Designing a nanobody against an Azospirillum chemotaxis protein

This site mixes hydrophobic side chains with charged groups and exposed loop backbone. The chemical problem is to cover the oily surface while leaving polar atoms with partners in place of the water they lose. The target is a chemotaxis protein from Azospirillum, and the binder is a nanobody. Every structure and outcome here is a computed prediction, and none comes from an assay.

Target sequence: MAATASATRYVIFSVSGRTLALPADSVRRFLPLPQLDRPPAAPAVVAGLFRYQGRAVPVLRLDLLFGFDAATPELYAPLFLTDWDNRPLALLADRVFNILPIPDAERTAADPGLTFNGCAVATIPHGGPHDGGTATVIDPSRLLTEAEGRLLAAFQAMADERLARLGAPEPAGDPAGHPAEGAAEAAR

Starting nanobody: EVQLVESGGGLVQPGGSLRLSCAASGGTLSLDGVGWFRQAPGKEREFVAAIRWLFGTTAYADSVKGRFTISADNSKNTAYLQMNSLKPEDTAVYYCAKFSNLEWSDWGQGTLVTVSS

In silico complex, binder last:
Amino acid sequence: MAATASATRYVIFSVSGRTLALPADSVRRFLPLPQLDRPPAAPAVVAGLFRYQGRAVPVLRLDLLFGFDAATPELYAPLFLTDWDNRPLALLADRVFNILPIPDAERTAADPGLTFNGCAVATIPHGGPHDGGTATVIDPSRLLTEAEGRLLAAFQAMADERLARLGAPEPAGDPAGHPAEGAAEAAR
Amino acid sequence: EVQLVESGGGLVQPGGSLRLSCAASGGTLSLDGVGWFRQAPGKEREFVAAIRWLFGTTAYADSVKGRFTISADNSKNTAYLQMNSLKPEDTAVYYCAKFSNLEWSDWGQGTLVTVSS
Repeated sequence: MAATASATRYVIFSVSGRTLALPADSVRRFLPLPQLDRPPAAPAVVAGLFRYQGRAVPVLRLDLLFGFDAATPELYAPLFLTDWDNRPLALLADRVFNILPIPDAERTAADPGLTFNGCAVATIPHGGPHDGGTATVIDPSRLLTEAEGRLLAAFQAMADERLARLGAPEPAGDPAGHPAEGAAEAAR
Repeated sequence: EVQLVESGGGLVQPGGSLRLSCAASGGTLSLDGVGWFRQAPGKEREFVAAIRWLFGTTAYADSVKGRFTISADNSKNTAYLQMNSLKPEDTAVYYCAKFSNLEWSDWGQGTLVTVSS
């Protein structure tokens, strides 16, 4: 009997028919896909930005980032709110299947040279509902190069600056007229 | 399935320049990433440069930054690696690969670059 076997919790999800996983501790929240504002000249991998807790958060299309077959995102598709370099970042997936503890002994390390920036770090044996096979573990901190992160930060800053110019004196936490952001802060 | 063929390698003196080509057939480079790698005798294959199309960005290994430039011509379905200020340690077989389905794949057969006096 393994008395102290260590395990890591994973979010197991799909993108374009592929079963992937993220360490659950890397995801601050799950959100349904909201309406997005897409600035002109945003990279194709950016689906758009949305307001969350007073900041613009870019949404990355994992299907495009990983070179999978692209598809139009479904209404309310799951977002994983995470961080890159202490900035909020949302990852768009197709479906969430499970959140499970997986014994660390069942994790098979991947060769980091086989994926861009070493972002696929392992496989685990708990695939999605259609394959019963493995899920590929993604390390969100390795999704972007430094240059790509700075590019996204520039779009976030421009979006935040536009809001400051248009609505600088706007009351925070409006009672019922603050649809998602202020009410989400209070009601969470 | 994409097939990649590298060309443009050869013998060059230190400080010289070469331009490598990576021609693709059976698919396109325009929606995916493309990268260059190299392998010197007795060493592991190492990353050199890549384009990530959907970000519009390039990445380079520290050892080549400022000397090598990756580019592409979508009308010719070809990626290029301009190599300037070549050093003897740049001697290697150079490979291109396509980034697709989360992996570098569809590796070409390689083209040899020799930098020696």

Numbering runs sequentially along each chain, without an antibody scheme. All changes are in the binder, and each mutant is made from, and compared with, the best design so far.

1. Q: What does L54V do in CDR2?

A: The mutant is more likely to bind, by the model, and becomes the best design so far. Valine keeps the backbone hydrogen bonds to target A44 and V45 and still touches L64, while its packing shifts from A44 to V45. A shorter, branched side chain may fit this loop more snugly.

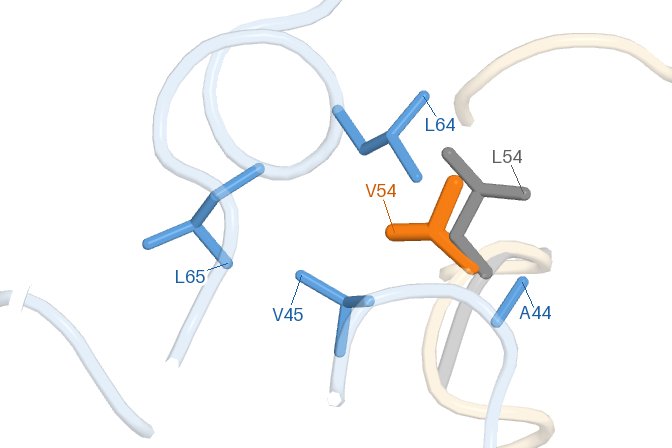
L54V beside target A44, V45 and L64, with the old side chain gray, the new one orange and the target blue, as in all close-ups. Only one of the repeated predictions is pictured each time, with dashes for its possible hydrogen bonds; the text follows the consensus of the predictions, so the two can differ.

2. Q: How does F55L, also in CDR2, fare?

A: The calculation disfavors it. Phenylalanine spans a largely hydrophobic pocket formed by target P43, V45, L65, L144, E148, L151 and L152. Leucine reaches only P43, V45 and E148, apparently too small to engage the pocket's leucines.

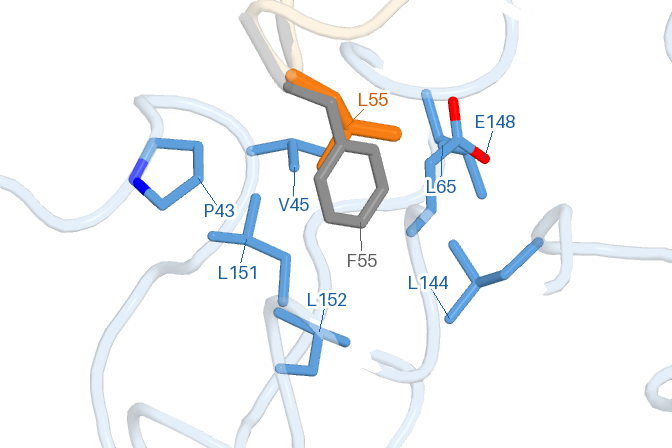
F55L among target P43, V45, L65, L144, E148, L151 and L152.

3. Q: What about L102F in CDR3?

A: Binding is less likely, by the model. Leucine lies against target F66, F68, T136 and I138. The ring keeps these and adds R18, L20, T115, C119 and A120, but binder N101 loses its backbone hydrogen bond to target F66. The extra bulk may displace the loop.

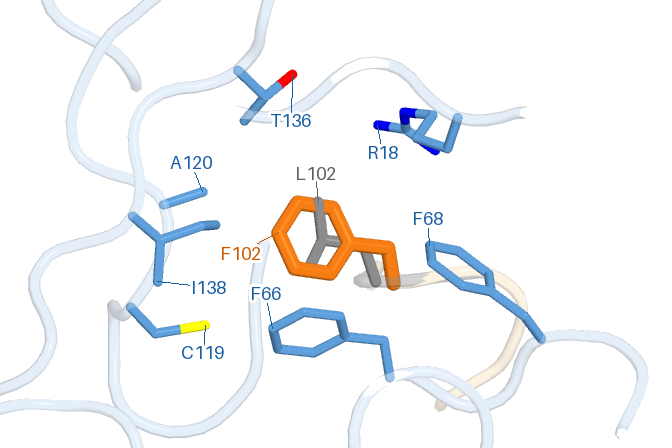
L102F with target R18, F66, F68, C119 and I138.

4. Q: What happens with V54Y and F55Y together?

A: The pair is strongly disfavored by the calculation. Position 54 loses its backbone bonds to target A44 and V45, and position 55 loses touch with target L65 and L152. Adjacent tyrosines may crowd this spot, though the mutant cannot apportion the blame.

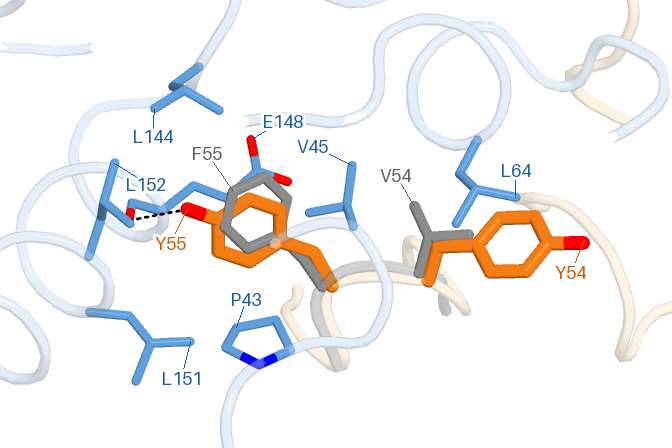
V54Y and F55Y near target V45, L64, E148 and L152.

5. Q: How does F55N compare?

A: It is far less likely to bind, by the model. No reliable pose emerges, so its contacts cannot be read. A small polar amide is presumably a poor substitute for a ring among the target's leucines.

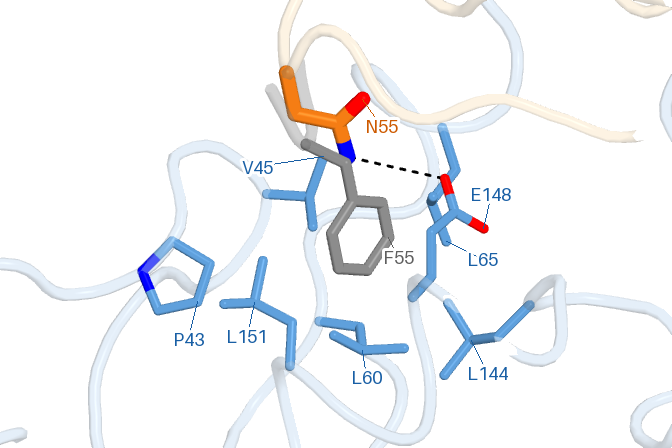
F55N with target V45, L65, L144 and L151.

6. Q: What follows from L102V?

A: The calculation strongly disfavors this mutant. Valine retains target F66 and F68 but falls short of T136 and I138, and binder N101 loses its backbone bond to target G67. With phenylalanine also disfavored, leucine seems the best size of those tried.

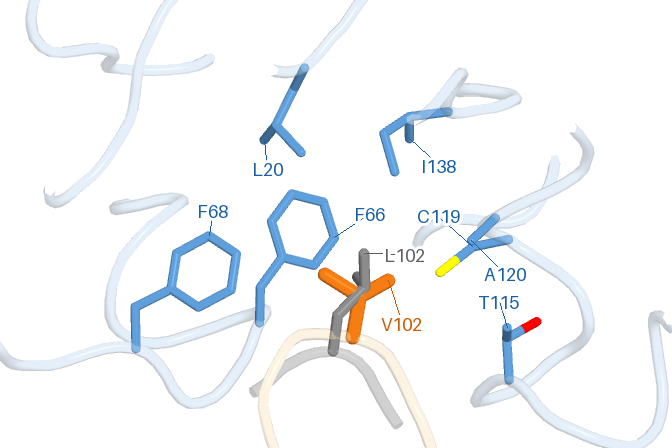
L102V near target F66, F68 and I138.

7. Q: What do D32A in CDR1 and E103Q in CDR3 do together?

A: They are favored by the calculation, and both are carried forward. Position 32 only grazes target G67 before, and L64, L65 and G67 after. Position 103 stays marginal to target L114 and T115, while binder F99 gains contact with T115. Removing negative charge at the rim may ease burial, but the contacts explain little and neither change is isolated.

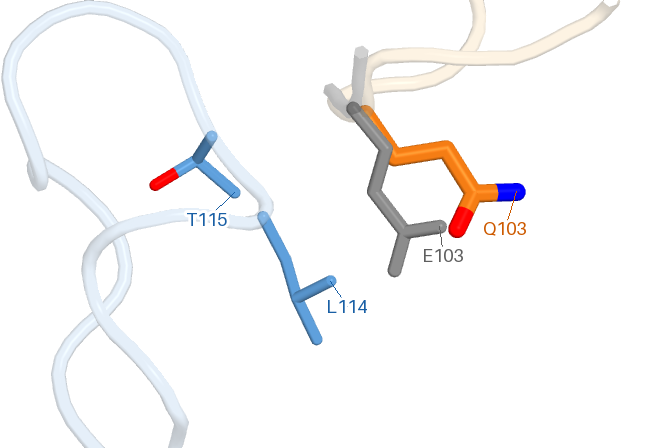
E103Q beside target L114 and T115.

8. Q: How do R52H and A59Q in CDR2 fare?

A: The mutant is less likely to bind, by the model. Arginine forms a salt bridge with target E148 and a hydrogen bond to the L143 backbone. Histidine keeps the packing on target F116 but offers only a hydrogen bond to E148, while glutamine settles against target T145. Losing arginine's reach and charge is a plausible cause, though the changes are not tested apart.

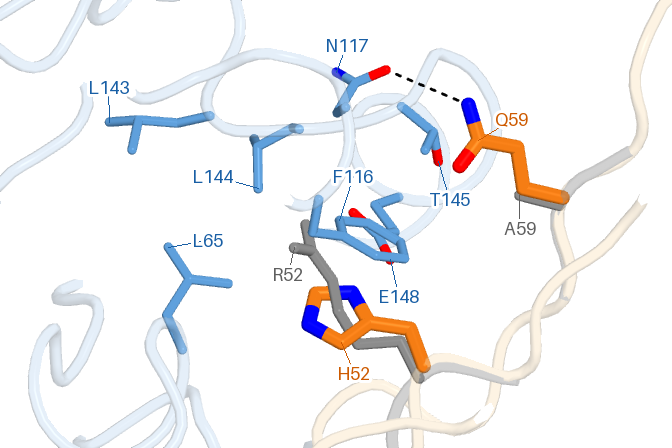
R52H and A59Q with target F116, L143, T145 and E148.

9. Q: What does F55Y do alone?

A: It is disfavored by the calculation. Tyrosine gains a hydrogen bond to the backbone of target E148 but loses contact with L65. That bond may not repay the cost of placing a hydroxyl in an oily pocket.

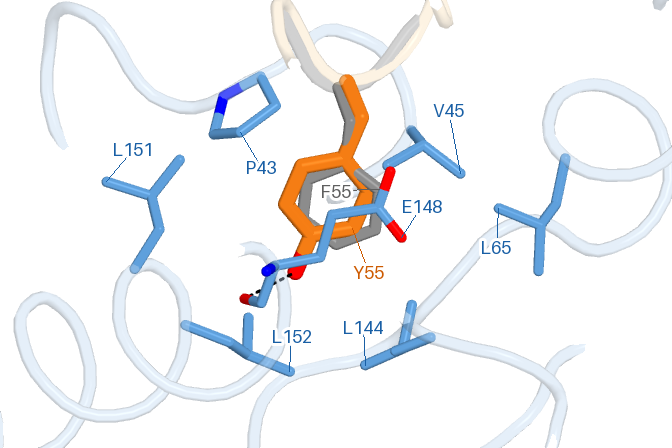
F55Y with target L65, L144, E148 and L151.

10. Q: What comes of combining N101L, L102F and W104F in CDR3?

A: By the model, binding becomes far less likely. Position 101 loses its backbone bond to target G67. Position 102 loses its bond to target F66 and its packing on F68, T136 and I138. Position 104 gives up its bond to target L114 and leaves T115 and F116. Even binder V54 loses its backbone bonds, suggesting that the whole nanobody shifts.

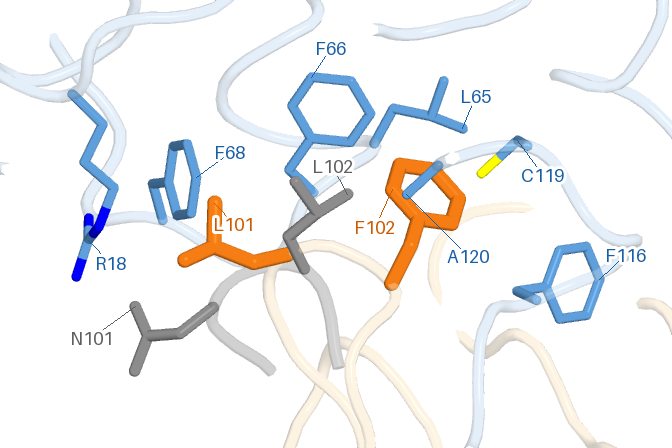
N101L and L102F near target F66, F68, C119 and A120.

11. Q: How does F55L fare alongside S100Y in CDR3?

A: The calculation disfavors the combination. Tyrosine rests on target G67, which serine only brushes, but binder L55 holds just target V45 and E148. As in mutant 2, an underfilled pocket is the likely cost.

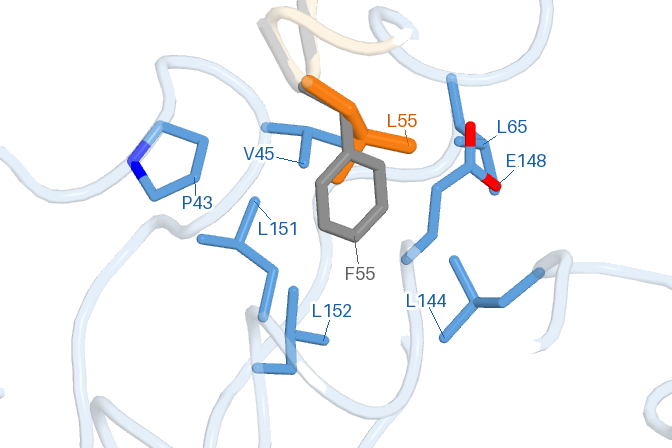
F55L with target V45, L65, E148 and L151.

12. Q: What does S100K do?

A: The mutant is about as likely to bind, by the model, and is not kept. Lysine, like serine, only skims target F66 and G67, so its charge probably stays in water.

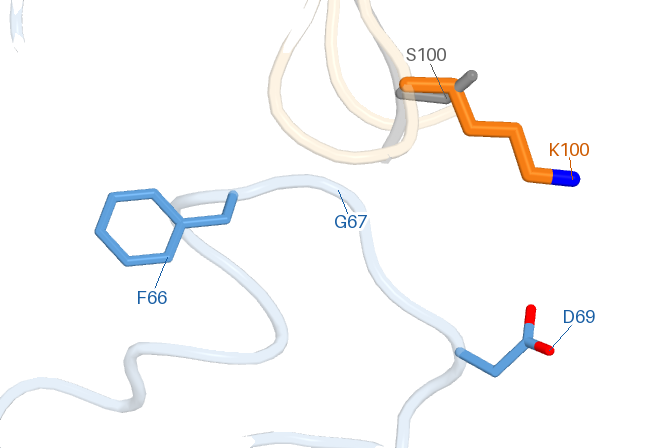
S100K near target F66, G67 and D69.

13. Q: What about T57W in CDR2?

A: This change is strongly disfavored by the calculation. Threonine both touches and hydrogen-bonds to target E148. Tryptophan adds contact with target L151 but loses the bond, and may cover the carboxylate without satisfying it.

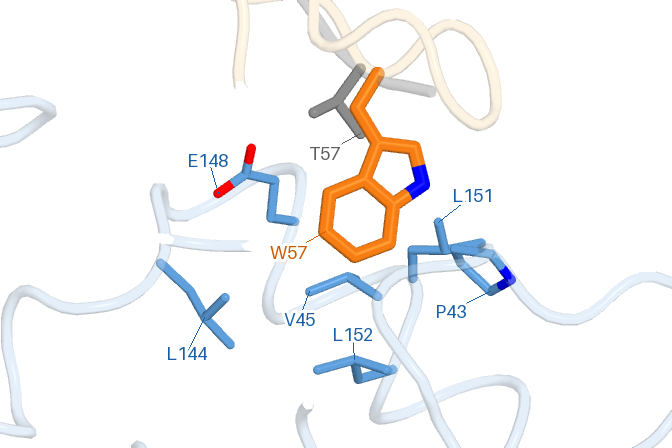
T57W beside target E148 and L151.

14. Q: How does W104L compare?

A: It is much less likely to bind, by the model. Tryptophan lies on target T115 and F116 and makes a backbone bond to L114, whereas leucine merely touches L114. Binder F99 also loses target F66 and T115, and binder N101 its bond to F66. The broad indole probably helps seat all of CDR3.

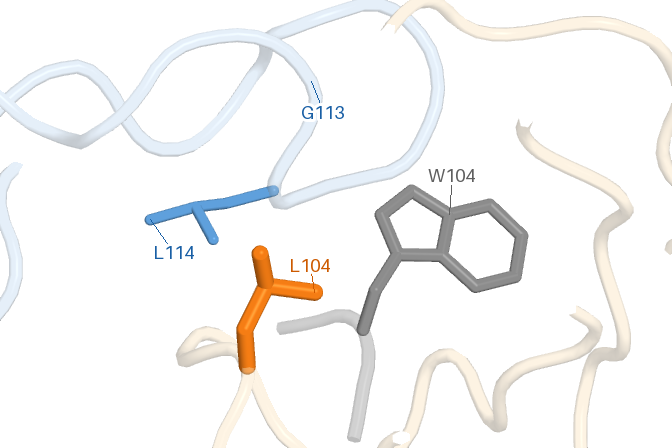
W104L near target G113 and L114, with the old binder laid onto the new pose.

15. Q: What do G33A in CDR1 and F99Y and S100K in CDR3 do together?

A: The calculation favors them, and all three are carried forward. Alanine reaches target F116, where glycine has no steady contact. Tyrosine keeps the ring's packing on target F66, T115 and F116 and adds a hydrogen bond to the F116 backbone. Lysine remains peripheral and was neutral alone, so the gain probably comes from one or both of the others.

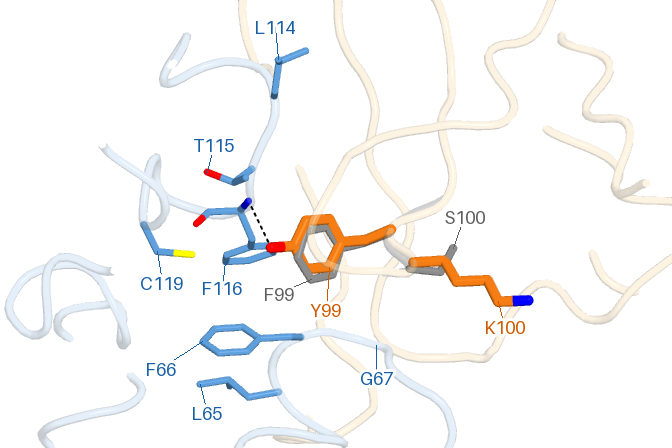
F99Y and S100K with target F66, G67, T115 and F116.

16. Q: What does N101M do?

A: The calculation shows no real preference, and asparagine stays. Methionine preserves the backbone bonds to target F66 and G67 and the packing on F68. Its backbone gains a bond to target R18, while binder L102 loses target F68. This position seems to work mainly through its backbone.

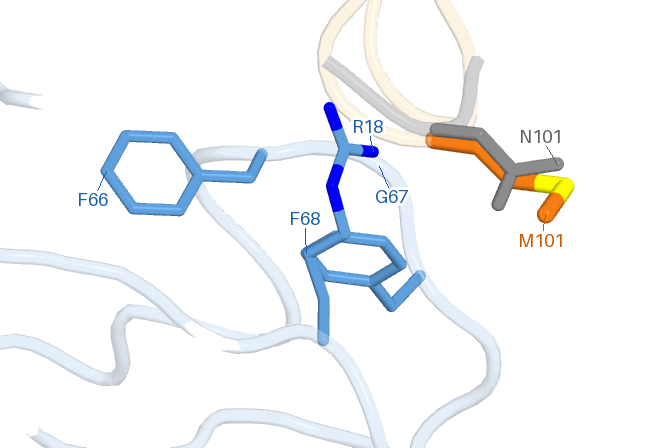
N101M with target R18, F66, G67 and F68.

The best design overall is mutant 15, which carries D32A, G33A, L54V, F99Y, S100K and E103Q. By the model it is far more likely to bind than the starting nanobody, and its interface is predicted with confidence.

Final nanobody: EVQLVESGGGLVQPGGSLRLSCAASGGTLSLAAVGWFRQAPGKEREFVAAIRWVFGTTAYADSVKGRFTISADNSKNTAYLQMNSLKPEDTAVYYCAKYKNLQWSDWGQGTLVTVSS

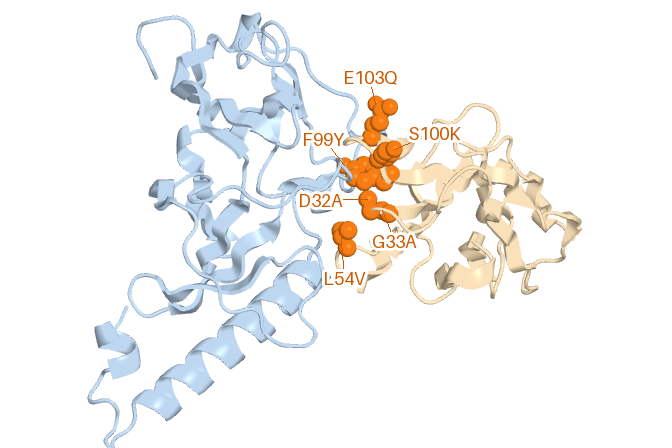
The final complex, with the target pale blue, the binder pale orange and side chains that differ from the start as orange spheres.

What does this target want from a binder? In CDR2, the predictions favor phenylalanine at 55 to fill the leucine-lined pocket, and a compact valine at 54 with its backbone paired to target A44 and V45. They favor polar partners for target E148, supplied by binder R52 and T57.

In CDR3, they favor leucine at 102 against target F66 and I138, and tryptophan at 104 across target T115 and F116, with backbone bonds to target F66, G67 and L114 intact. Binder A33 and Y99 around target F116 are favored as part of a group, and uncharged residues at binder 32 and 103 as a pair. Binder positions 100 and 101 tolerate some variation.

The predictions argue against smaller or more polar residues at binder 55, bulk at 57, resizing 102 and shrinking 104. Extra hydrophobic contact is a poor trade here when an existing hydrogen bond is lost with it.